# Fitting a minibinder to the nonpolar face of a polyketide cyclase family protein

The target was a polyketide cyclase/dehydrase/lipid transport protein from Fluviicoccus, possibly one domain of it. Its site is rich in tryptophan, phenylalanine and leucine, many of them on loops. Such side chains offer few hydrogen bonds to fix a partner in place, which posed a chemical problem: how could a 67-residue helical binder settle on an oily surface in one definite way?

Target sequence: MAVVESKQFIHAPRDEVYQVAQALDEYARWDAAAPSMSLAVPQDGIRVGQQLRVRDRSGFNLVLEYIQVSTQSTSVKMVSGPFFIDRFAGSWLFEDRNGITFARFKYVLTLKKWMLPWLTEYLAGWWLQKQTDKRLLALKTWCESRRSGQPVLFHPASPCSKA

Starting binder: MDEFFDALYSEAWDLVIERAERNGSDRLSRRFRSKEEFIAYVRRKYEAGDFEALEELAREFREAYDA

Modelled complex:
């Protein structure tokens, strides 16, 4: 079993950071590696039992189910995914620490026993750790840049160097 | 997905073969002439649903790595 954990202090209010992390349709604004994501029942929003379809840039298709949703944390488990993955689960925690945010992304990954799991779980875990660190850093950078006194405008949305 | 799957097995092959050669074992290099042959074997077996063959292979790689 590979266990991946990434932690950051984000100099922004917890509710703001959590709202950014839950805005699935805006992920591409801050995460350059953002997967395509859609809810199975969009009108219900994020809730326990809701399913999330994820298409990763590497071509992976996953269906995740929300198993825990609160004001500060969200957890999911894989209910369908690549044939070589046995189990996958993830959780995101956002805690208020005196006006700034402590964020923790945690993932658990198990590969099928025919996948050389004693070795390939470490390799996949190392890859997942790198992707998770990059994603959390991107969230931190985005949230903190919005608090540096920039205009209300997001980071210029076009490939801003067009002109 | 095929690229990630292949990359994972490619890296696993490199690590196991290097270790097995250091330990003086030629068991895996006798079974597979190349990394490409190994990956092709794995792909054929999972496409056929022959997971018993894949589990046997996993044990063989573990033995060569631990030797």
């Amino acid at each position: 079993m590979a266990v991946v954990e990434s932690k950051q202090f984000i100099h922004a209010p917890r509710d703001e950071v959590y709202q950014v992390a839950q805005a699935l349709d805006e992920y591409a604004r801050w995460d350059a590696a953002a997967p395509s994501m859609s809810l199975a029942v969009p009108q219900d929003g994020i809730r326990v039992g809701q399913q999330l379809r994820v298409r990763d840039r590497s071509g992976f298709n996953l269906v995740l189910e929300y198993i825990q949703v609160s004001t500060q944390s969200t957890s999911v488990k894989m209910v369908s995914g690549p044939f070589f993955i046995d189990r996958f689960a993830g959780s995101w925690l956002f805690e208020d620490r005196n006006g700034i945010t402590f964020a923790r992304f945690k993932y658990v990954l198990t590969l099928k026993k025919w996948m050389l799991p004693w070795l390939t779980e470490y390799l996949a875990g190392w890859w997942l750790q790198k992707q998770t660190d990059k994603r959390l850093l991107a969230l931190k950078t985005w949230c903190e840049s919005r608090r540096s006194g920039q205009p209300v405008l997001f980071h210029p949305a076009s490939p801003c160097s067009k002109a | 997905m095929d690229e990630f799957f292949d990359a994972l097995y490619s890296e696993a092959w490199d690590l196991v073969i290097e270790r097995a050669e250091r330990n003086g074992s030629d068991r895996l290099s006798r079974r597979f002439r190349s990394k490409e042959e190994f990956i092709a074997y794995v792909r054929r077996k999972y496409e056929a649903g022959d997971f018993e063959a894949l589990e046997e292979l996993a044990r063989e790689f573990r033995e060569a790595y631990d030797a």

Nothing was measured in a lab; a predictive model computed every structure and outcome. Each step made replacements in the parent, the best binder so far, and was compared with it.

## Step 1: F5N, L8Q, A58S

Binder F5 lay against target F83, F84, W114 and M115, L8 against target L123 and A124, and A58 against target L116. The predicted verdict on the trio was a loss. The variant could not be placed reliably, perhaps because polar groups were costly to bury there.

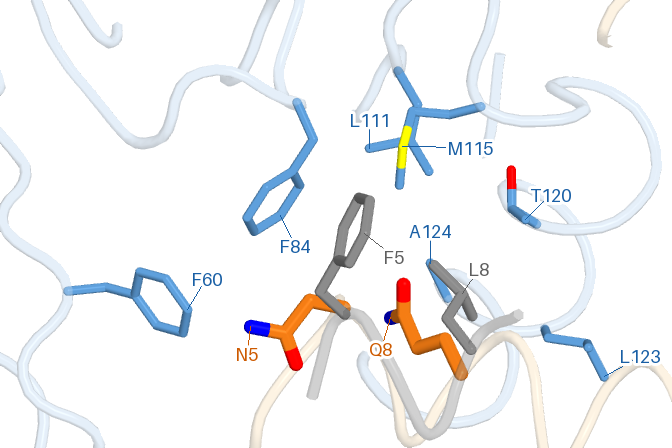
L8Q and F5N near target F84, M115, L123 and A124, with old side chains gray, new ones orange and target residues blue. Here and below, any dashes link polar atoms that lie close in one sampled model; a bond that most other predictions lack is treated as absent in the text.

## Step 2: L15I

Binder L15, in helix 1, touched target L119. According to the model, L15I likely enhanced binding, and the variant became the parent. I15 kept target L119 and added L123, suggesting that the earlier-branching side chain fitted these leucines better.

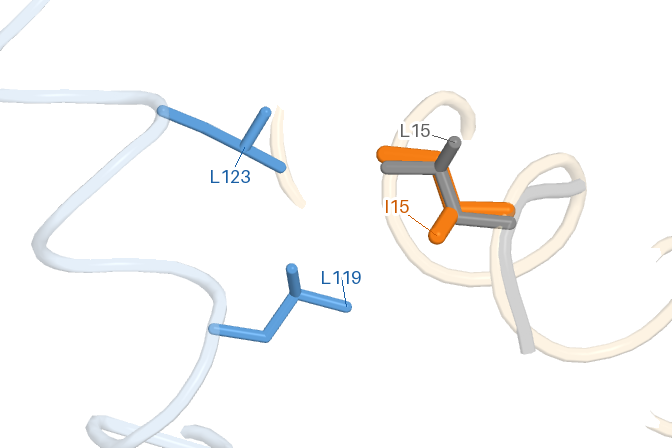
L15I beside target L119 and L123.

## Step 3: F4E, E11Y, F51V

Binder F4 met target F60, F84, A124 and W127, E11 met target L123, and F51 met target W114. These replacements yielded a far looser predicted binder. No dependable pose emerged. A charge among aromatic rings was a plausible cause, though F4E was not tested alone.

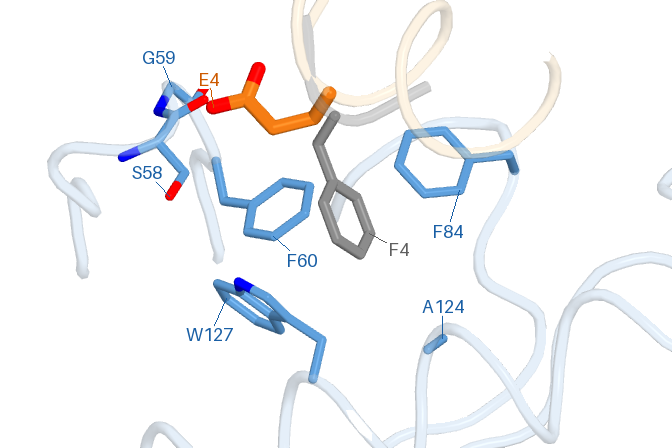
F4E, laid onto the parent's pose, near target F60, F84, A124 and W127.

## Step 4: A12L, F61M

Binder A12 rested on target L119, and F61 on target L116. Once both replacements were introduced, the modelled interaction weakened. The pose was too uncertain for contacts to explain why.

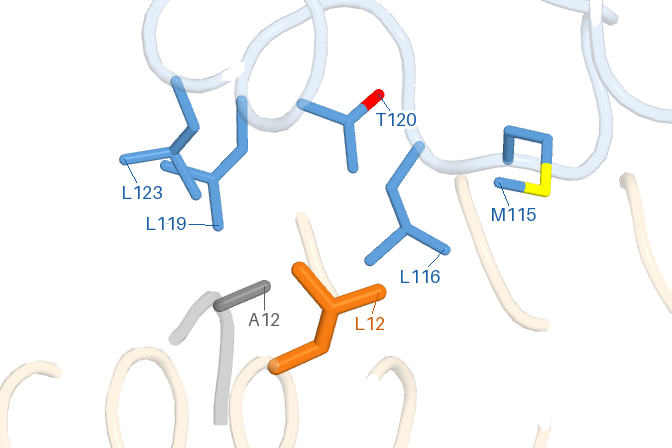
A12L near target L116, L119, T120 and L123.

## Step 5: D2S, A7F

Neither D2 nor A7 in binder helix 1 had a steady target contact. The computed verdict was a large gain, and this variant became the parent.

F7 packed against target W126 and W127, while S2 only grazed target S58, F60 and F84. Binder L8 gained target M115 and T120, although F5 lost target F83. Covering two tryptophans was an attractive explanation, but removing the aspartate's charge may also have helped.

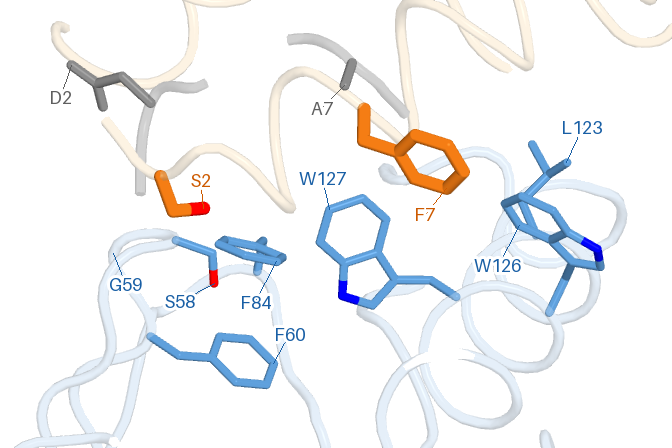
A7F and D2S with target S58, F60, W126 and W127.

## Step 6: L54F, Y65H

In binder helix 4, L54 touched target W114 and Y65 touched target W118. The model indicated that the pair likely diminished binding greatly. Both new rings kept their tryptophans, but binder Y46 lost target W114, and L8 and A12 lost target M115 and L119. The changes may have unsettled neighbouring packing.

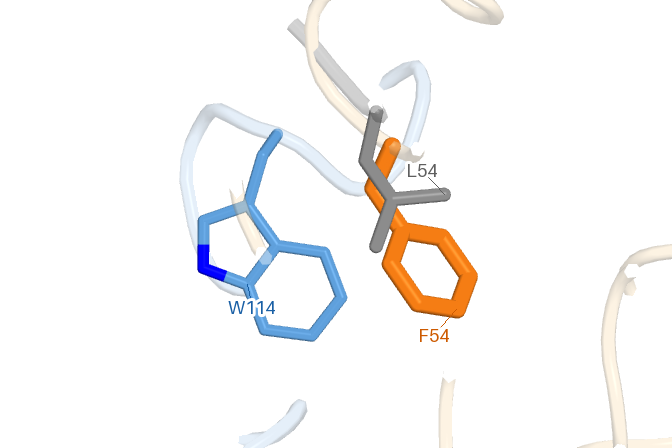
L54F beside target W114.

## Step 7: F5L, A12L, V16D

Binder F5 contacted target F84 and M115, A12 contacted target L119, and V16 brushed target W118 and L119. Applied together, the replacements gave a much looser predicted binder. Without a trustworthy pose, a lost ring, added bulk and a new charge all remained possible causes.

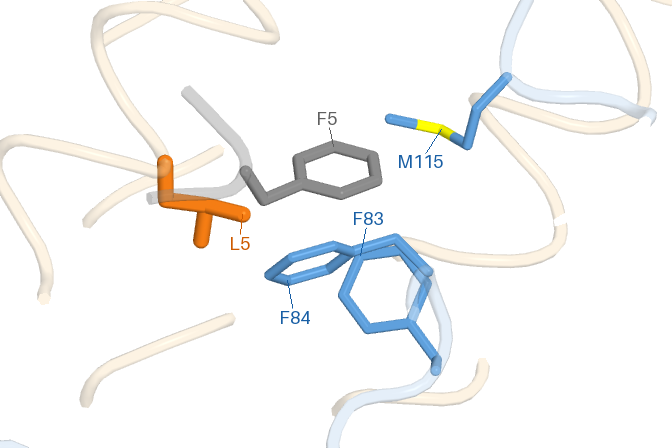
F5L near target F83, F84 and M115.

## Step 8: A12L, Y46G

Binder A12 touched target L119. Y46, in helix 3, lay against target F83, F84 and W114 and hydrogen-bonded to the F83 backbone. With both replaced, the computed interaction weakened sharply.

L12 met target L116 and T120, and G46 scarcely reached target F83. Binder F5, L8 and Y9 lost target M115, T120 and L116, respectively. Every variant carrying A12L had fared worse, hinting that leucine crowded helix 1.

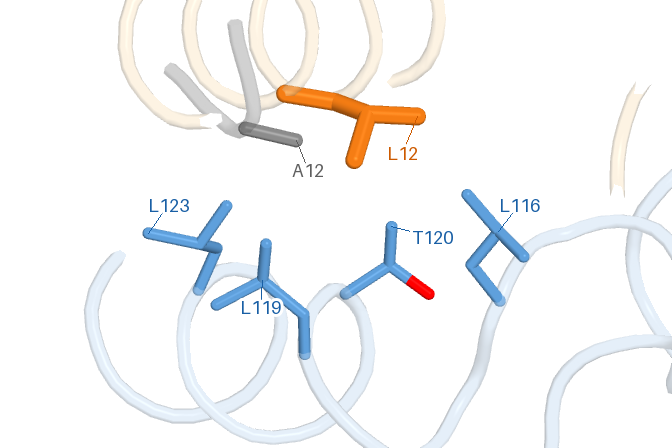
A12L among target L116, L119, T120 and L123.

## Step 9: Y9L, Y46G, E47R

Binder Y9 touched target M115 and L116, Y46 held its contacts around target F83, and E47 had no steady partner. The predicted verdict was a gain, making this the parent.

L9 kept target M115, while G46 and R47 only skimmed target F83. Binder F5 regained target F83, L8 reached target L111 and V42 reached target W114, though a few other contacts lapsed. Removing two bulky tyrosines may have let the binder reseat. Evidently Y46 and its hydrogen bond were dispensable in this combination.

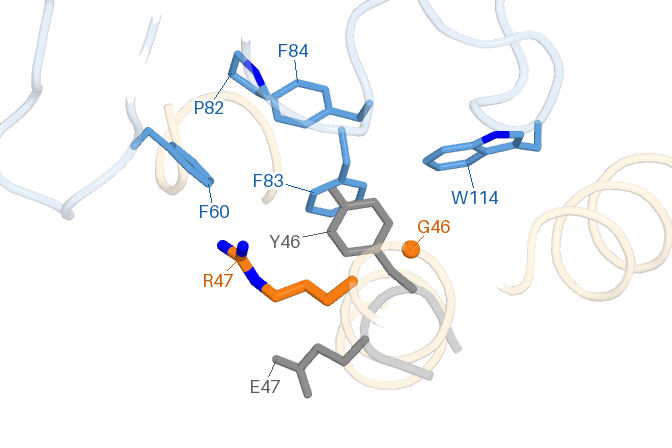
Y46G and E47R near target P82, F83, F84 and W114.

## Step 10: M1K, S2A, Y65H

Binder M1 covered target F60, P82 and F84, S2 touched target F60, and Y65 touched target W118. By the model's account, the set likely reduced binding. A2 and H65 kept their partners, but K1 traded methionine's packing for a backbone hydrogen bond to target S58, possibly a poor exchange. Y65H, shared with step 6, was also suspect.

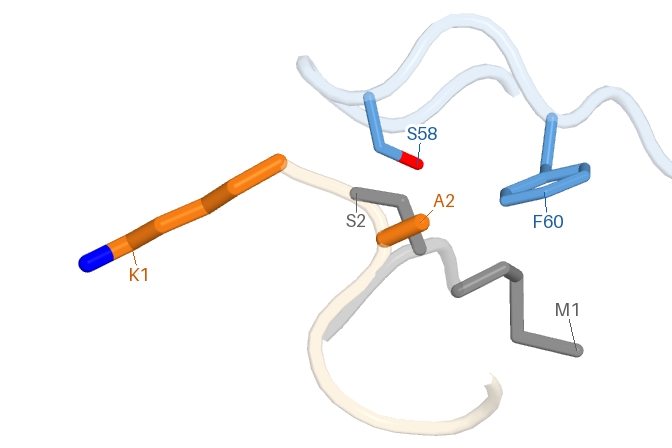
M1K and S2A near target S58 and F60, with the parent laid onto the new pose.

## Step 11: F5L, E11A, A12N

Binder F5 met target F83, F84 and M115, E11 met target L123, and A12 lightly touched target L116, L119, T120 and L123. The combination yielded a far looser binder in the prediction.

L5 lost target M115, A11 hardly reached target L123, and binder L8, L9 and V42 each lost a partner. N12 hydrogen-bonded to target T120, which apparently could not offset the thinner nonpolar packing.

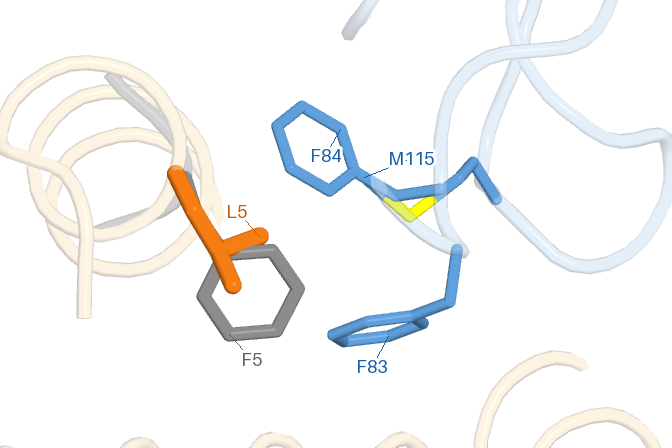
F5L beside target F83, F84 and M115.

## Step 12: E55Q, Y65K

Binder E55 leaned on target K113 and W114 and formed a salt bridge with K113, while Y65 touched target W118. Once both were replaced, the modelled interaction became much weaker. Neutral Q55 lost the bridge and only grazed target W114, and K65 still met target W118. Losing either the ion pair or the aromatic ring could have been responsible.

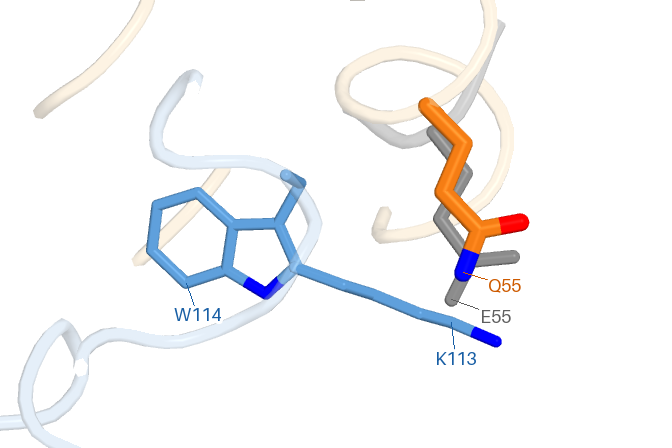
E55Q near target K113 and W114.

## Step 13: F7L, G46P, F61M

Binder F7 spanned target L123, W126 and W127, G46 skimmed target F83, and F61 touched target L116. The computed verdict was a large loss.

L7 retained only target W127, P46 met target F83 and W114, and M61 kept target L116. Binder F4, L8 and A58 also shed contacts. Leucine may have been too small to replace the ring, and proline may have strained helix 3.

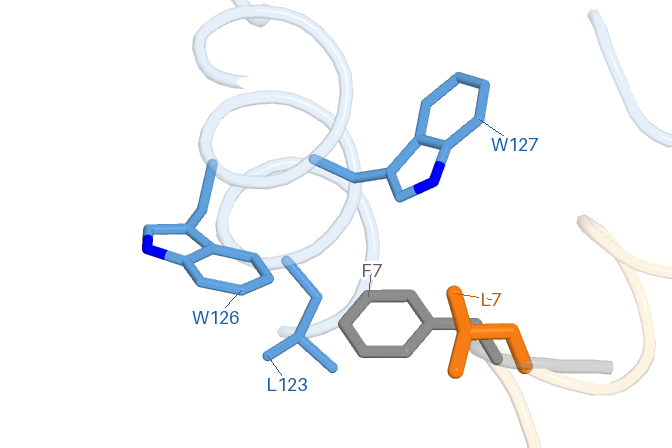
F7L beside target L123, W126 and W127.

## Step 14: R47E

Binder R47 made only glancing contact with target F83. The model suggested that restoring glutamate likely had no real effect on binding, so the parent kept arginine. E47 lay against target F83. Charge seemed unimportant here, which pointed to Y9L, Y46G or both as the source of the gain in step 9.

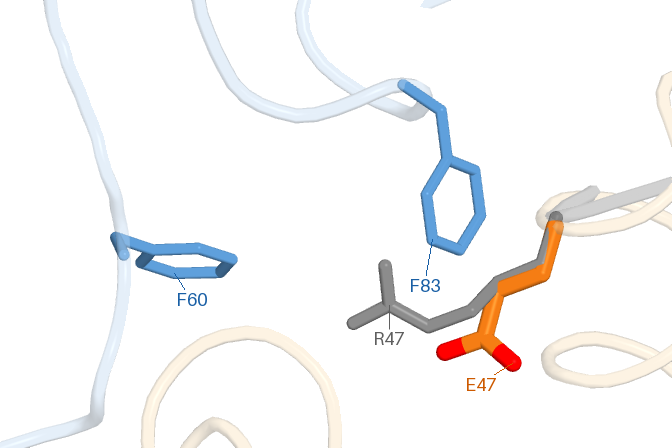
R47E near target F60 and F83.

## Step 15: F4A, R47Y, F51L

Binder F4 sat among target F84, L109, A124 and W127, R47 skimmed target F83, and F51 touched target W114. The replacements produced a looser predicted binder. A4 kept only target W127, and L51 scarcely met target W114. Y47 packed on target F83, but probably could not make up for two missing phenylalanines.

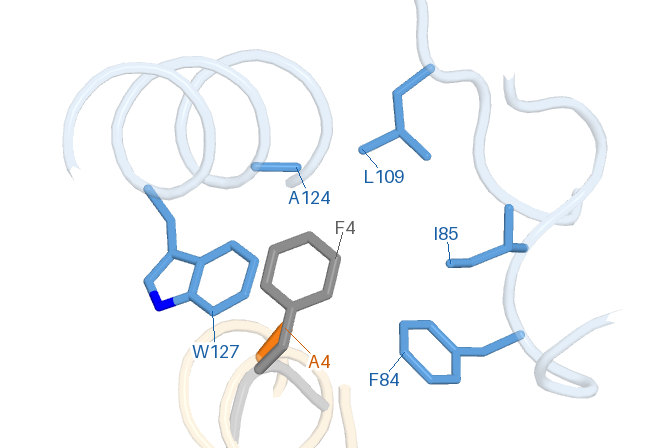
F4A near target F84, L109, A124 and W127.

## Step 16: M1V, R43Y, L54W

Binder M1 covered target F60, P82 and F84, R43 brushed target F83, and L54 touched target W114. With these replaced, the computed interaction weakened greatly.

The pose shifted, leaving V1 and Y43 without steady partners. W54 met target F83 and W114, but binder L8, L9 and V42 lost target L111, M115 and W114, respectively. As in step 6, a larger residue at position 54 may have displaced its neighbours.

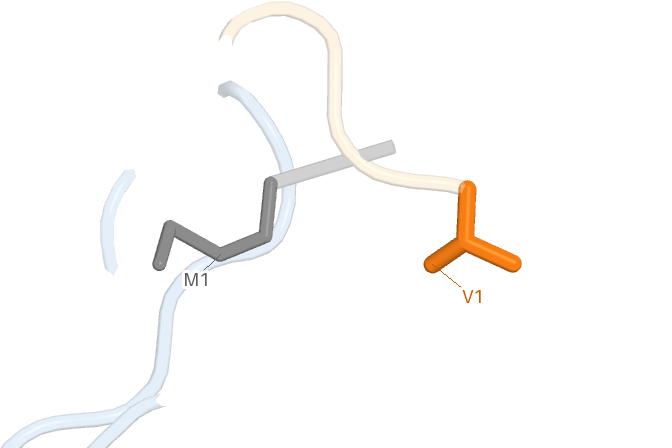
M1V, with the parent laid onto the new pose and no target residue close enough to draw.

## Step 17: F7L, A58E

Binder F7 spanned target L123, W126 and W127, and A58 touched target W114. The predicted verdict was a large loss. L7 again kept only target W127. E58 reached target L116 and hydrogen-bonded to W118, while binder E55 lost its packing on target K113. Reduced coverage at position 7 and a charge in the nonpolar seam were both plausible costs.

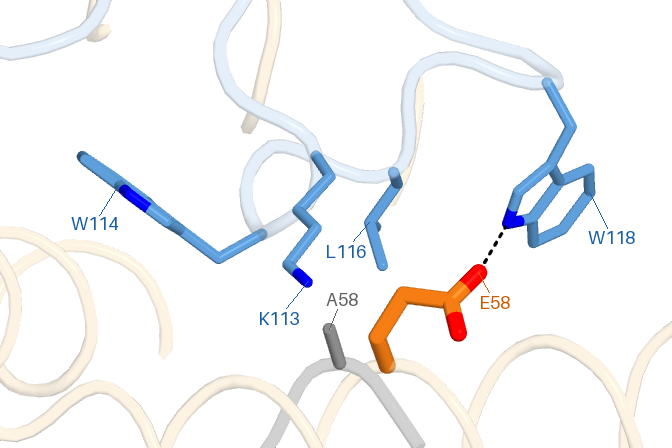
A58E near target K113, W114, L116 and W118.

## Step 18: L8Q, E11D

Binder L8 nestled among target L111, M115, L123 and A124, and E11 touched target L123. From the model's results, the pair likely diminished binding severely. No reliable pose was found, as with L8Q in step 1, consistent with position 8 needing a nonpolar side chain.

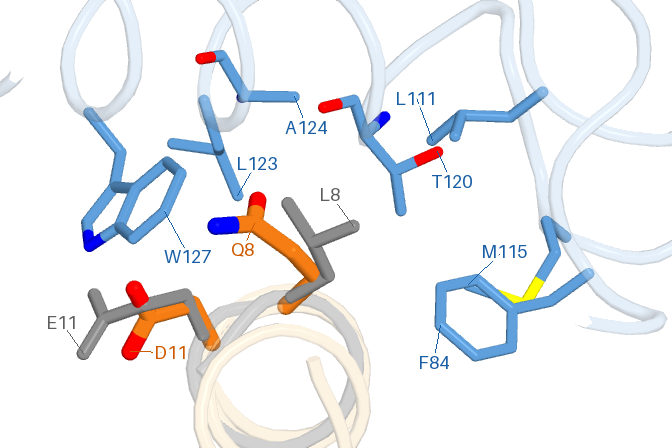
L8Q and E11D near target L111, M115, L123 and A124.

## The resulting binder

The best design came from step 9 and carried D2S, A7F, Y9L, L15I, Y46G and E47R. It was predicted to bind far better than the start, with a confidently modelled interface.

Final binder: MSEFFDFLLSEAWDIVIERAERNGSDRLSRRFRSKEEFIAYVRRKGRAGDFEALEELAREFREAYDA

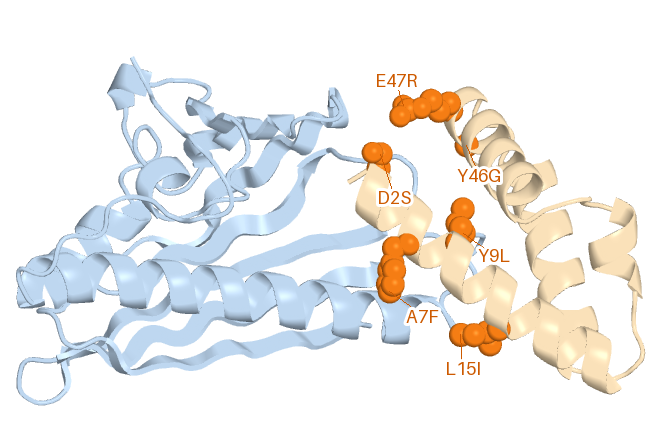
The final complex, with the target pale blue, the binder pale orange and side chains differing from the start as orange spheres.

## What this target wants

The predictions favored a nonpolar face on binder helix 1. Phenylalanines at 4, 5 and 7 covered target F83, F84, W126 and W127, and leucine at 8 fitted among target L111, M115, L123 and A124. Isoleucine at 15, the only gain traced to a single replacement, bridged target L119 and L123. Methionine at binder position 1 lay over target F60, P82 and F84.

In helix 4, they favored keeping F51, L54 and A58 against target W114, F61 against target L116, Y65 against target W118, and E55 paired with target K113. Leucine at binder position 9 and glycine at 46 were favored as a combination, while 47 accepted either charge.

The predictions disfavored polar residues at binder positions 4, 5 and 8, smaller replacements for the interface rings in helices 1 and 4, and added bulk at 12, 54 or 58. These cautions came from combined replacements, so each remains an inference. Overall, close nonpolar fit appeared to count for more than added hydrogen bonds.